Student: The target is a head-tail joining protein from unclassified Caudoviricetes: MAQEEFYLPGNLTGIATSGQFNGPEEDSEASVIYEHERCVAAWLEYTLENEGVSTTRRIQILPQPRNALSHSILPAGAKYRLIANVGNRGFFRGRIIY

The starting antibody Fv, numbered sequentially along each chain, is: VH: QVQLVQSGAEVKKPGSSVKVSCKASGYTLSEYYLHWVRQAPGQGLEWIGWILAGYDLVEYNEKFKGKATITADESTNTAYMELSSLRSEDTAVYYCARRSKYSPLGYWGQGTLVTVSS VL: DIQMTQSPSTLSASVGDRVTITCRSSQSLLYLNNVNYLEWYQQKPGKAPKLLIYKASNLQSGVPARFSGSGSGTEFTLTISSLQPDDFATYYCFQGMTRVATFGQGTKVEVK

Predicted starting complex, target first:
């Protein structure tokens, strides 16, 4: 099991992205623990390479009605990053655990 | 080899509480999701929730929020599930389970029968 | 939440019979990587469940070849090609794809 910390500050364009992380060698549950201010949307984006074909998908983290924590499957061999629409002087920060 | 050994059967009165333990061996408890599942007599399996102890994370099936409390003690490599305000419908076998390579519930404890008699 | 519905709830069979159990999910279990996250478990009285099939059709190590899984999306089938005495048990389908994991209600396979 691994963890990566992320911090996505708000900026003038409103879109912030993390660097890309290497995901698990086996399919894993993933938990995202986060805090945010002025963040209207956030996603876990992963990219999976299979026989030369690259597939990119986004799992929505925000908006959520109640839960600062989400759980989803992170496929084996995926590389992932966090993306957030964060207003100026806001943030989206936390950890992903898998 | 991974083993999950649970505490023994309990007989409880309505209104009391019970704490079931699940001792892990062959791995470090805090490094894996540990699930709790129940099975009432003659009934199917119901997922209760999980703990990821190394990060103080717990998630519950909404049906069991307020009824079940899942905790862990990393120093003894043991997970716990406490059931509060016991009623007769809480009578069930309670299992802990850990993920294996292919499944979130690949390794299972032997189960703990909790009987609530009124 | 994803509801998992099995049929039949109870099945009477003899040794040697071909047994088919169906599981239907209220939402597709075909994930973005084209994998169906559907599992089958066997449970005998007084024992914990045992994983038989993962990712809809893959046989867990140590499970006899007479067991097979098929299906995709919202409909899945567990088949026992020639029922053996050891196979009288209750079978559950399971999904752990979403935040709240769910089991089917179970199918009890009994001696005819």
């Amino acid at each position: 099991m691994a963890q990566e910390e992320f911090y996505l500050p708000g900026n003038l364009t409103g879109i912030a992205t993390s660097g890309q992380f290497n995901g698990p060698e086996e399919d894993s549950e993933a938990s995202v623990i986060y805090e945010h201010e002025r963040c209207v949307a956030a996603w876990l984006e992963y990219t999976l390479e299979n026989e030369g074909v690259s597939t990119t998908r986004r799992i929505q983290i925000l908006p959520q009605p109640r839960n600062a924590l989400s759980h989803s499957i992170l496929p084996a061999g995926a590389k992932y990053r966090l993306i957030a629409n964060v207003g100026n002087r806001g943030f989206f920060r936390g950890r992903i655990i898998y | 080899q991974v083993q999950l050994v649970q505490s023994g059967a309990e007989v409880k009165k309505p209104g009391s509480s019970v704490k079931v333990s699940c001792k892990a061996s062959g791995y470090t408890l805090s490094e894996y999701y540990l699930h709790w599942v129940r099975q009432a007599p003659g009934q199917g399996l119901e997922w209760i929730g999980w703990i990821l102890a190394g990060y103080d994370l717990v998630e519950y099936n909404e049906k069991f929020k307020g009824k079940a409390t899942i905790t862990a003690d990393e120093s003894t490599n043991t997970a716990y599930m406490e059931l509060s305000s016991l009623r007769s419908e809480d009578t069930a076998v309670y299992y802990c389970a850990r993920r294996s390579k292919y499944s979130p519930l690949g390794y299972w404890g032997q189960g703990t029968l909790v009987t609530v008699s009124s | 939440d994803i509801q998992m519905t099995q049929s039949p709830s109870t099945l009477s069979a003899s040794v040697g019979d071909r047994v088919t159990i169906t599981c239907r999910s209220s939402q597709s279990l075909l994930y973005l990587n084209n994998v169906n996250y559907l599992e089958w478990y066997q449970q005998k009285p007084g024992k914990a469940p045992k994983l038989l099939i993962y990712k809809a059709s893959n046989l867990q190590s140590g499970v006899p070849a007479r067991f097979s899984g098929s299906g995709s999306g919202t409909e899945f089938t567990l088949t026992i090609s020639s029922l053996q005495p050891d196979d009288f048990a209750t079978y559950y389908c399971f999904q752990g794809m979403t935040r709240v994991a769910t089991f089917g209600q179970g199918t009890k396979v009994e001696v005819k």

Tutor: Every structure and binding outcome here is a computer prediction, not a measurement.

Student: The first step swaps heavy-chain Y to I at position 55 and light-chain Y to L at position 37. Heavy-chain Y55 rests on target M1, Q3 and I97; light-chain Y37 hydrogen-bonds to D27 and touches I73. What happens to binding?

Tutor: Predicted binding weakens sharply, and no reliable pose emerges. Losing broad rings and a hydroxyl may be responsible, but neither swap can be blamed alone.

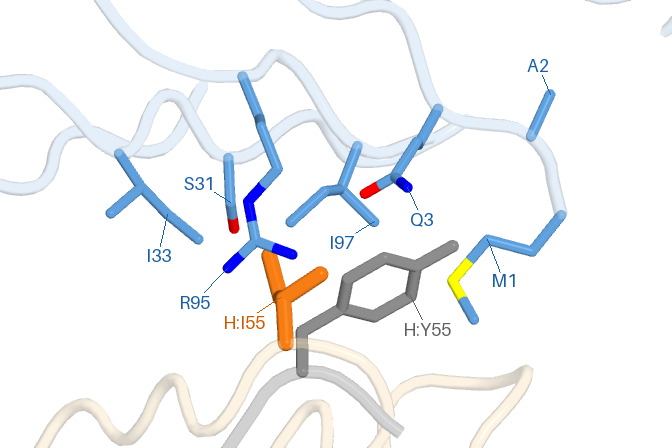
Heavy-chain Y to I at position 55, overlaid on the starting pose, with the old side chain gray, the new orange, and target residues including M1, Q3 and I97 blue. Only one of the repeated predictions is pictured each time, with dashes for its possible hydrogen bonds; the description keeps to bonds found in a majority of the models.

Student: Take heavy-chain L to I at position 52 and L to G at 57, with light-chain Y to G at 37 and K to F at 55. The leucines touch target M1, I33 and L69; the tyrosine and lysine hold D27. Does this stick better?

Tutor: No, it is predicted to bind far worse, without a trustworthy pose. Stripping D27 of these partners while thinning the hydrophobic packing is probably too much.

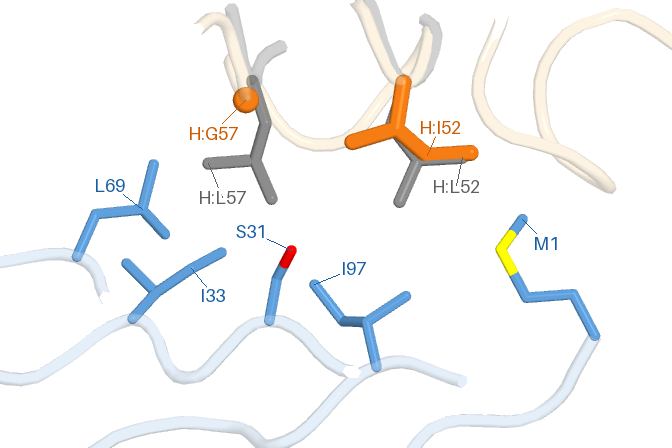
Heavy-chain L to I at position 52 and L to G at 57, overlaid on the starting pose near target M1, I33 and L69.

Student: Tell me whether heavy-chain E to L at position 59, with light-chain R to Q at 99, gains or loses affinity. The glutamate has no lasting contact; the arginine lies against target H71.

Tutor: It gains predicted affinity and becomes the incumbent. Heavy-chain L59 meets target L69, while light-chain Q99 hydrogen-bonds to Q64 and pairs backbones with H71. Either the hydrophobic contact or the polar fit could be responsible.

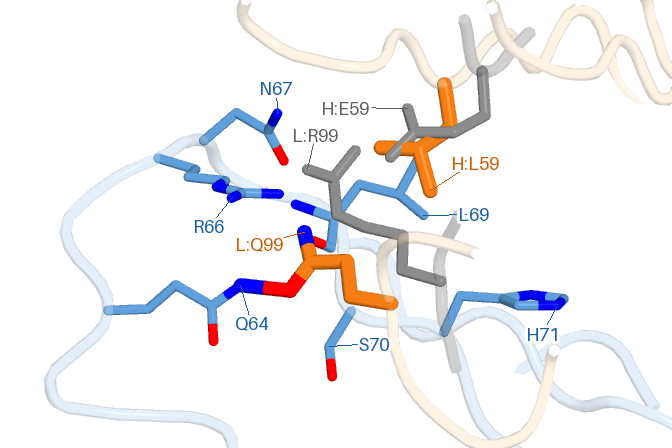
Heavy-chain E to L at position 59 and light-chain R to Q at 99, near target Q64, L69 and H71.

Student: Light-chain Y31 sits on target I73 and P75. Is Y to F there worth keeping?

Tutor: Not especially; modelled binding barely changes, so tyrosine stays. Phenylalanine keeps those contacts and adds I59, suggesting the hydroxyl matters little here.

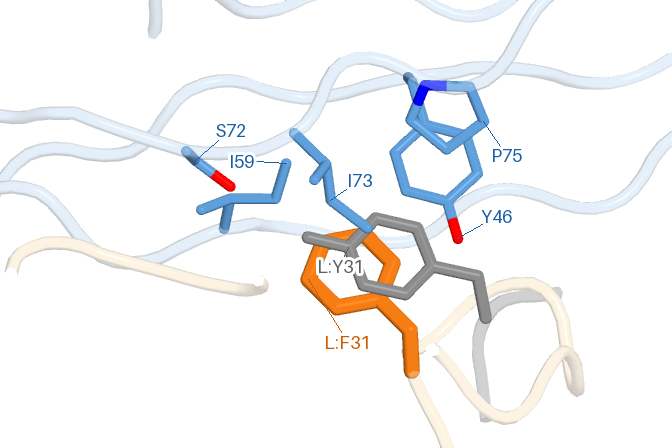
Light-chain Y to F at position 31, near target I59, I73 and P75.

Student: Would light-chain N to S at position 33, with Y to T at 37, mature affinity? The asparagine grazes target D27, L48 and P75; the tyrosine bonds to D27 and covers I73.

Tutor: No, predicted affinity erodes severely, with no dependable pose. I suspect position 37, since threonine lacks tyrosine's reach, though the swaps are not separated.

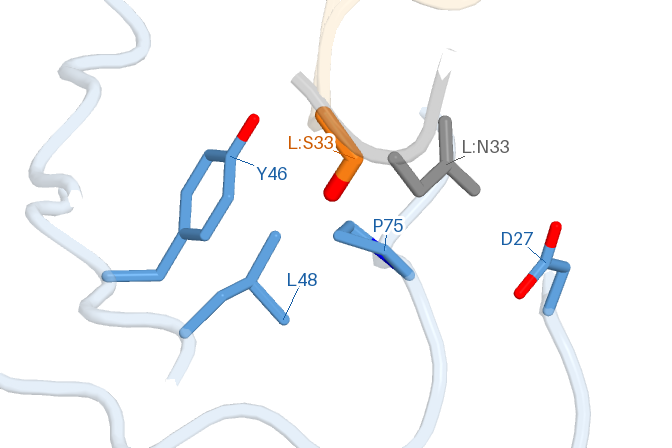
Light-chain N to S at position 33, near target D27, L48 and P75.

Student: What about light-chain Y to L at position 31, N to M at 33, Y to F at 37 and T to Y at 98? The first three face the target around D27, I73 and P75; the threonine brushes H71.

Tutor: Computed binding holds steady, and the incumbent stays. Light-chain L31 makes only glancing contacts, M33 reaches target V53, and Y98 meets I59. Light-chain F37 retains I73 without bonding to D27, hinting that the ring matters more than the hydroxyl, though gains may be masking losses.

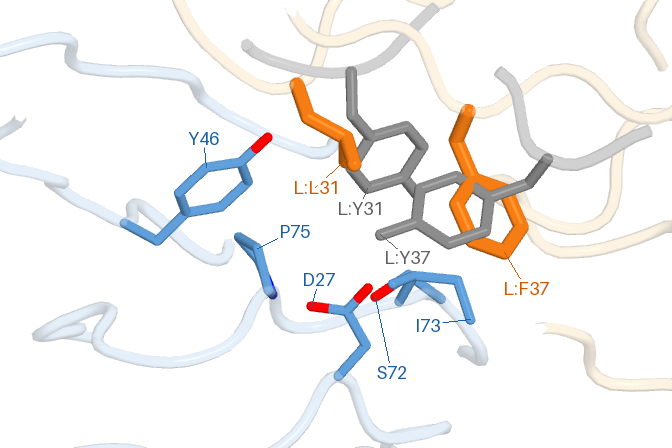
Light-chain Y to L at position 31 and Y to F at 37, near target D27, Y46, I73 and P75.

Student: Heavy-chain Y33 lies against target M1, E29 and H71 and hydrogen-bonds to S31. Does Y to D there improve binding?

Tutor: No, predicted binding is far worse, and no credible pose remains. Aspartate removes the ring and would put negative charge beside E29; both probably hurt.

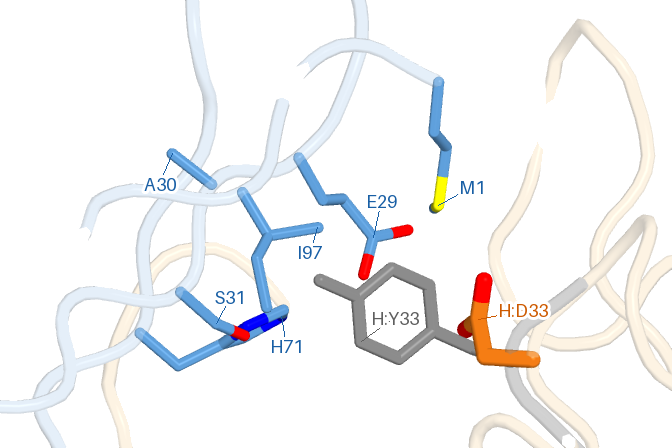
Heavy-chain Y to D at position 33, overlaid on the incumbent's pose near target E29, S31 and H71.

Student: Does light-chain T to I at position 98 gain or lose affinity? The threonine only skims target H71.

Tutor: It gains in the prediction and is carried forward. Isoleucine merely brushes H71 and S72, so the contacts don't explain why.

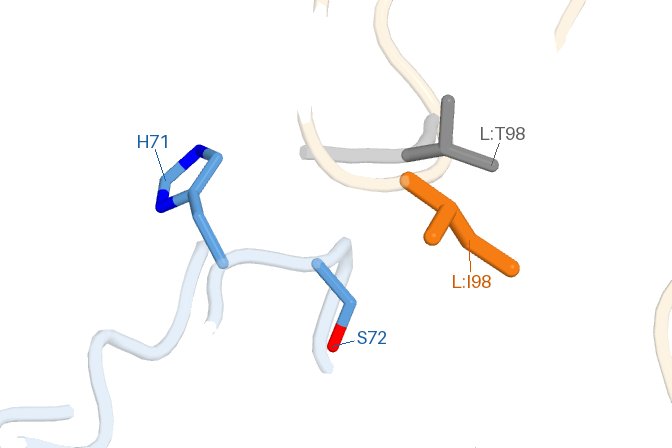
Light-chain T to I at position 98, near target H71 and S72.

Student: Light-chain L32 lies across target Y46, L48, T55, T56 and R57. Is L to I there worth adopting?

Tutor: Yes, expected binding improves, giving a new incumbent. Isoleucine keeps Y46 and R57 and shifts toward I59 and P75, while light-chain N33 gains Y46. Branching nearer the backbone may seat the loop better.

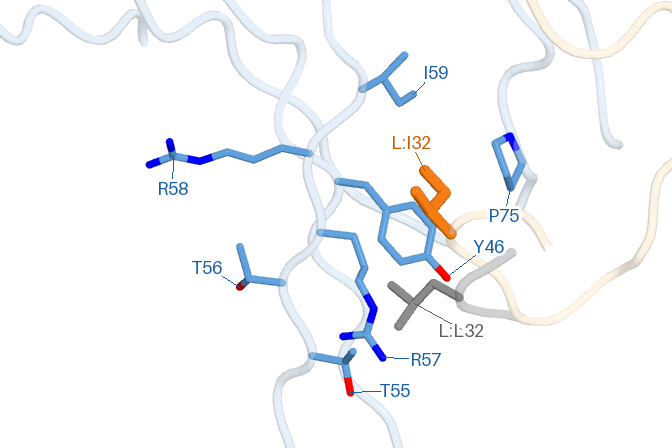
Light-chain L to I at position 32, near target Y46, R57, I59 and P75.

Student: Consider heavy-chain Y to W at position 33, with light-chain Y to R at 31, I to T at 32 and I to S at 98. The old residues touch the target around E29, I73, Y46 and H71, respectively. Is that affinity-maturing?

Tutor: No, predicted affinity erodes. Tryptophan keeps the S31 bond and adds A30 and I97, and light-chain R31 still touches I59. But light-chain T32 lets go of R57 and I59, and heavy-chain R99 loses its salt bridge to E29. The more polar light-chain residues may suit this surface poorly.

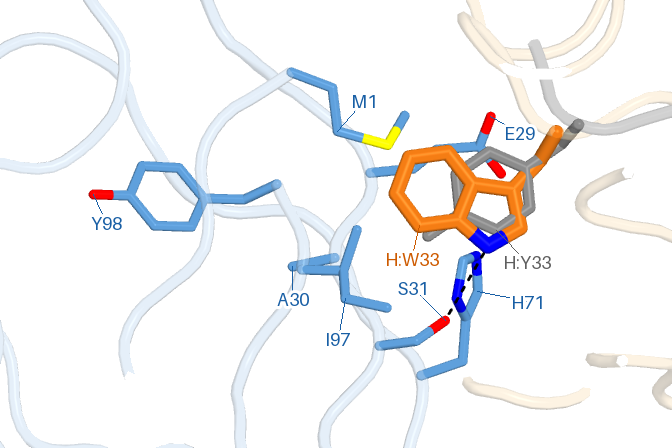
Heavy-chain Y to W at position 33, near target E29, A30, S31, H71 and I97.

Student: Now take heavy-chain Y to W at position 33 and S to M at 103, with light-chain I to G at 32 and N to M at 33. The tyrosine bonds to target S31, the serine has no stable contact, and both light-chain residues touch Y46 and P75. What does that do?

Tutor: It strengthens predicted binding, and all four swaps are kept. Heavy-chain W33 holds S31 and adds A30, while M103 reaches target D27, S28 and I73. Light-chain G32 bonds through its backbone to Y46 and R57, M33 meets L48, and N34 bonds to R57. Glycine may let the loop settle closer, but no swap earns individual credit.

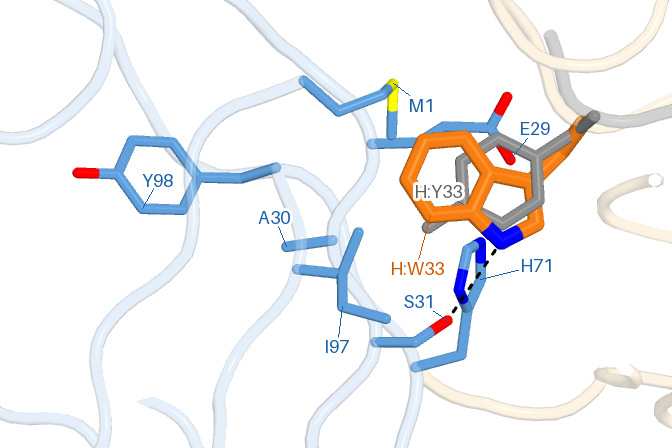
Heavy-chain Y to W at position 33, near target M1, E29, A30, S31 and H71.

Student: Heavy-chain L57 rests on target I33. Does L to F there make the antibody stick better?

Tutor: No, modelled binding worsens. Phenylalanine keeps I33 and adds I97, so the contacts alone give no reason; the rigid ring may fit awkwardly.

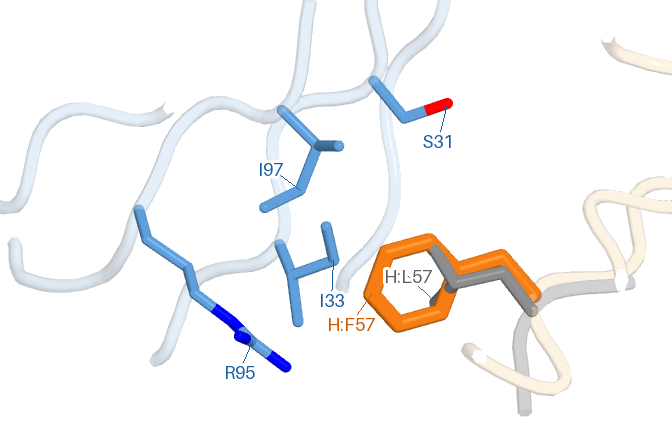
Heavy-chain L to F at position 57, near target I33 and I97.

Student: Tell me how affinity fares with heavy-chain W to L at position 33, Y to F at 55, L to Y at 59 and R to S at 99. The first three touch the target around S31, I97 and L69, respectively; the arginine salt-bridges E29.

Tutor: Predicted affinity falls steeply, leaving no convincing pose. Removing the ring and the positive charge around E29 together is a plausible cause, though the other swaps may contribute.

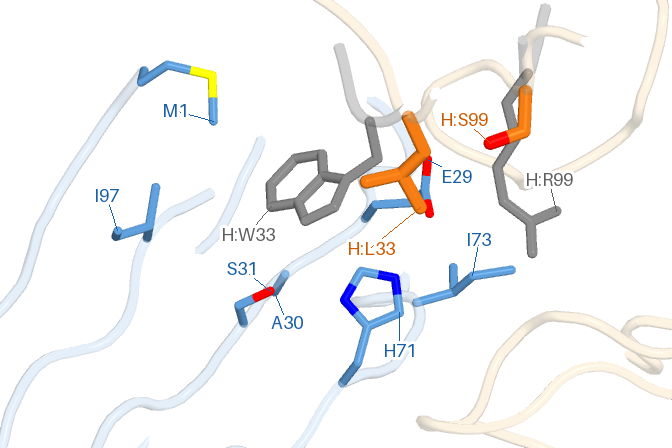
Heavy-chain W to L at position 33 and R to S at 99, overlaid on the incumbent's pose near target E29, S31 and H71.

Student: Light-chain Y31 now leans on target I59. Is Y to H there worth keeping?

Tutor: Not especially; computed binding hardly moves, so the incumbent stands. Histidine touches and hydrogen-bonds to Y46 instead, while light-chain I98 loses I59, apparently an even trade.

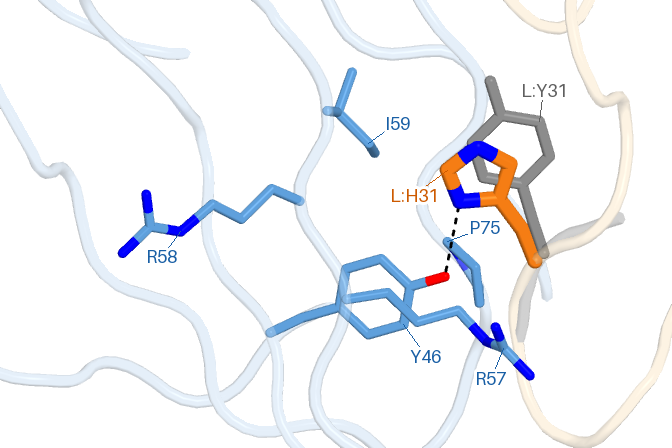
Light-chain Y to H at position 31, near target Y46 and I59.

Student: Would heavy-chain M to S at position 103, with light-chain G to L at 32, mature affinity? The methionine covers target D27, S28 and I73; the glycine's backbone bonds to Y46 and R57.

Tutor: No, predicted affinity drops greatly. Serine makes no lasting contact, and leucine touches Y46 and P75 without those backbone bonds. Light-chain N34 loses R57, and heavy-chain R99 loses its E29 salt bridge. Both residues served in earlier incumbents, so their effect probably depends on their neighbours.

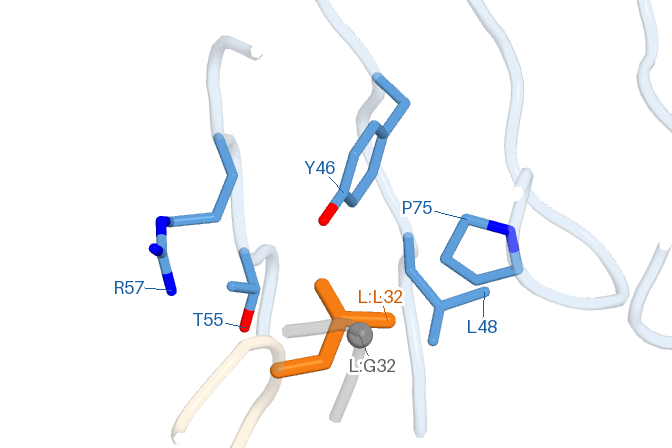
Light-chain G to L at position 32, near target Y46, R57 and P75.

Student: Which design is best overall?

Tutor: The one from the eleventh step, predicted to bind far better than the start: VH: QVQLVQSGAEVKKPGSSVKVSCKASGYTLSEYWLHWVRQAPGQGLEWIGWILAGYDLVLYNEKFKGKATITADESTNTAYMELSSLRSEDTAVYYCARRSKYMPLGYWGQGTLVTVSS VL: DIQMTQSPSTLSASVGDRVTITCRSSQSLLYGMNVNYLEWYQQKPGKAPKLLIYKASNLQSGVPARFSGSGSGTEFTLTISSLQPDDFATYYCFQGMIQVATFGQGTKVEVK

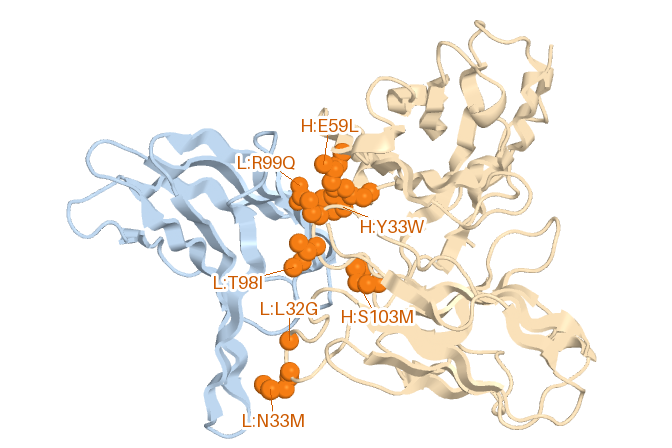
The final complex, with the target pale blue, the antibody pale orange and side chains differing from the start as orange spheres.

Student: What does this target want from a binder?

Tutor: The predictions favor a large aromatic at heavy-chain 33, against target E29, S31 and H71, and complementary charges: heavy-chain R99 for E29 and light-chain K55 for D27. They favor a ring at light-chain 37 over I73, with heavy-chain Y55, L57, L59 and M103 covering hydrophobic patches.

In the light chain, they favor I98, Q99 toward target Q64 and H71, and G32 alongside M33, with the glycine's backbone meeting Y46 and R57. Light-chain 31 tolerates different rings. Avoid aspartate at heavy-chain 33, phenylalanine at heavy-chain 57 and, less certainly because those swaps came in groups, non-aromatic residues at light-chain 37.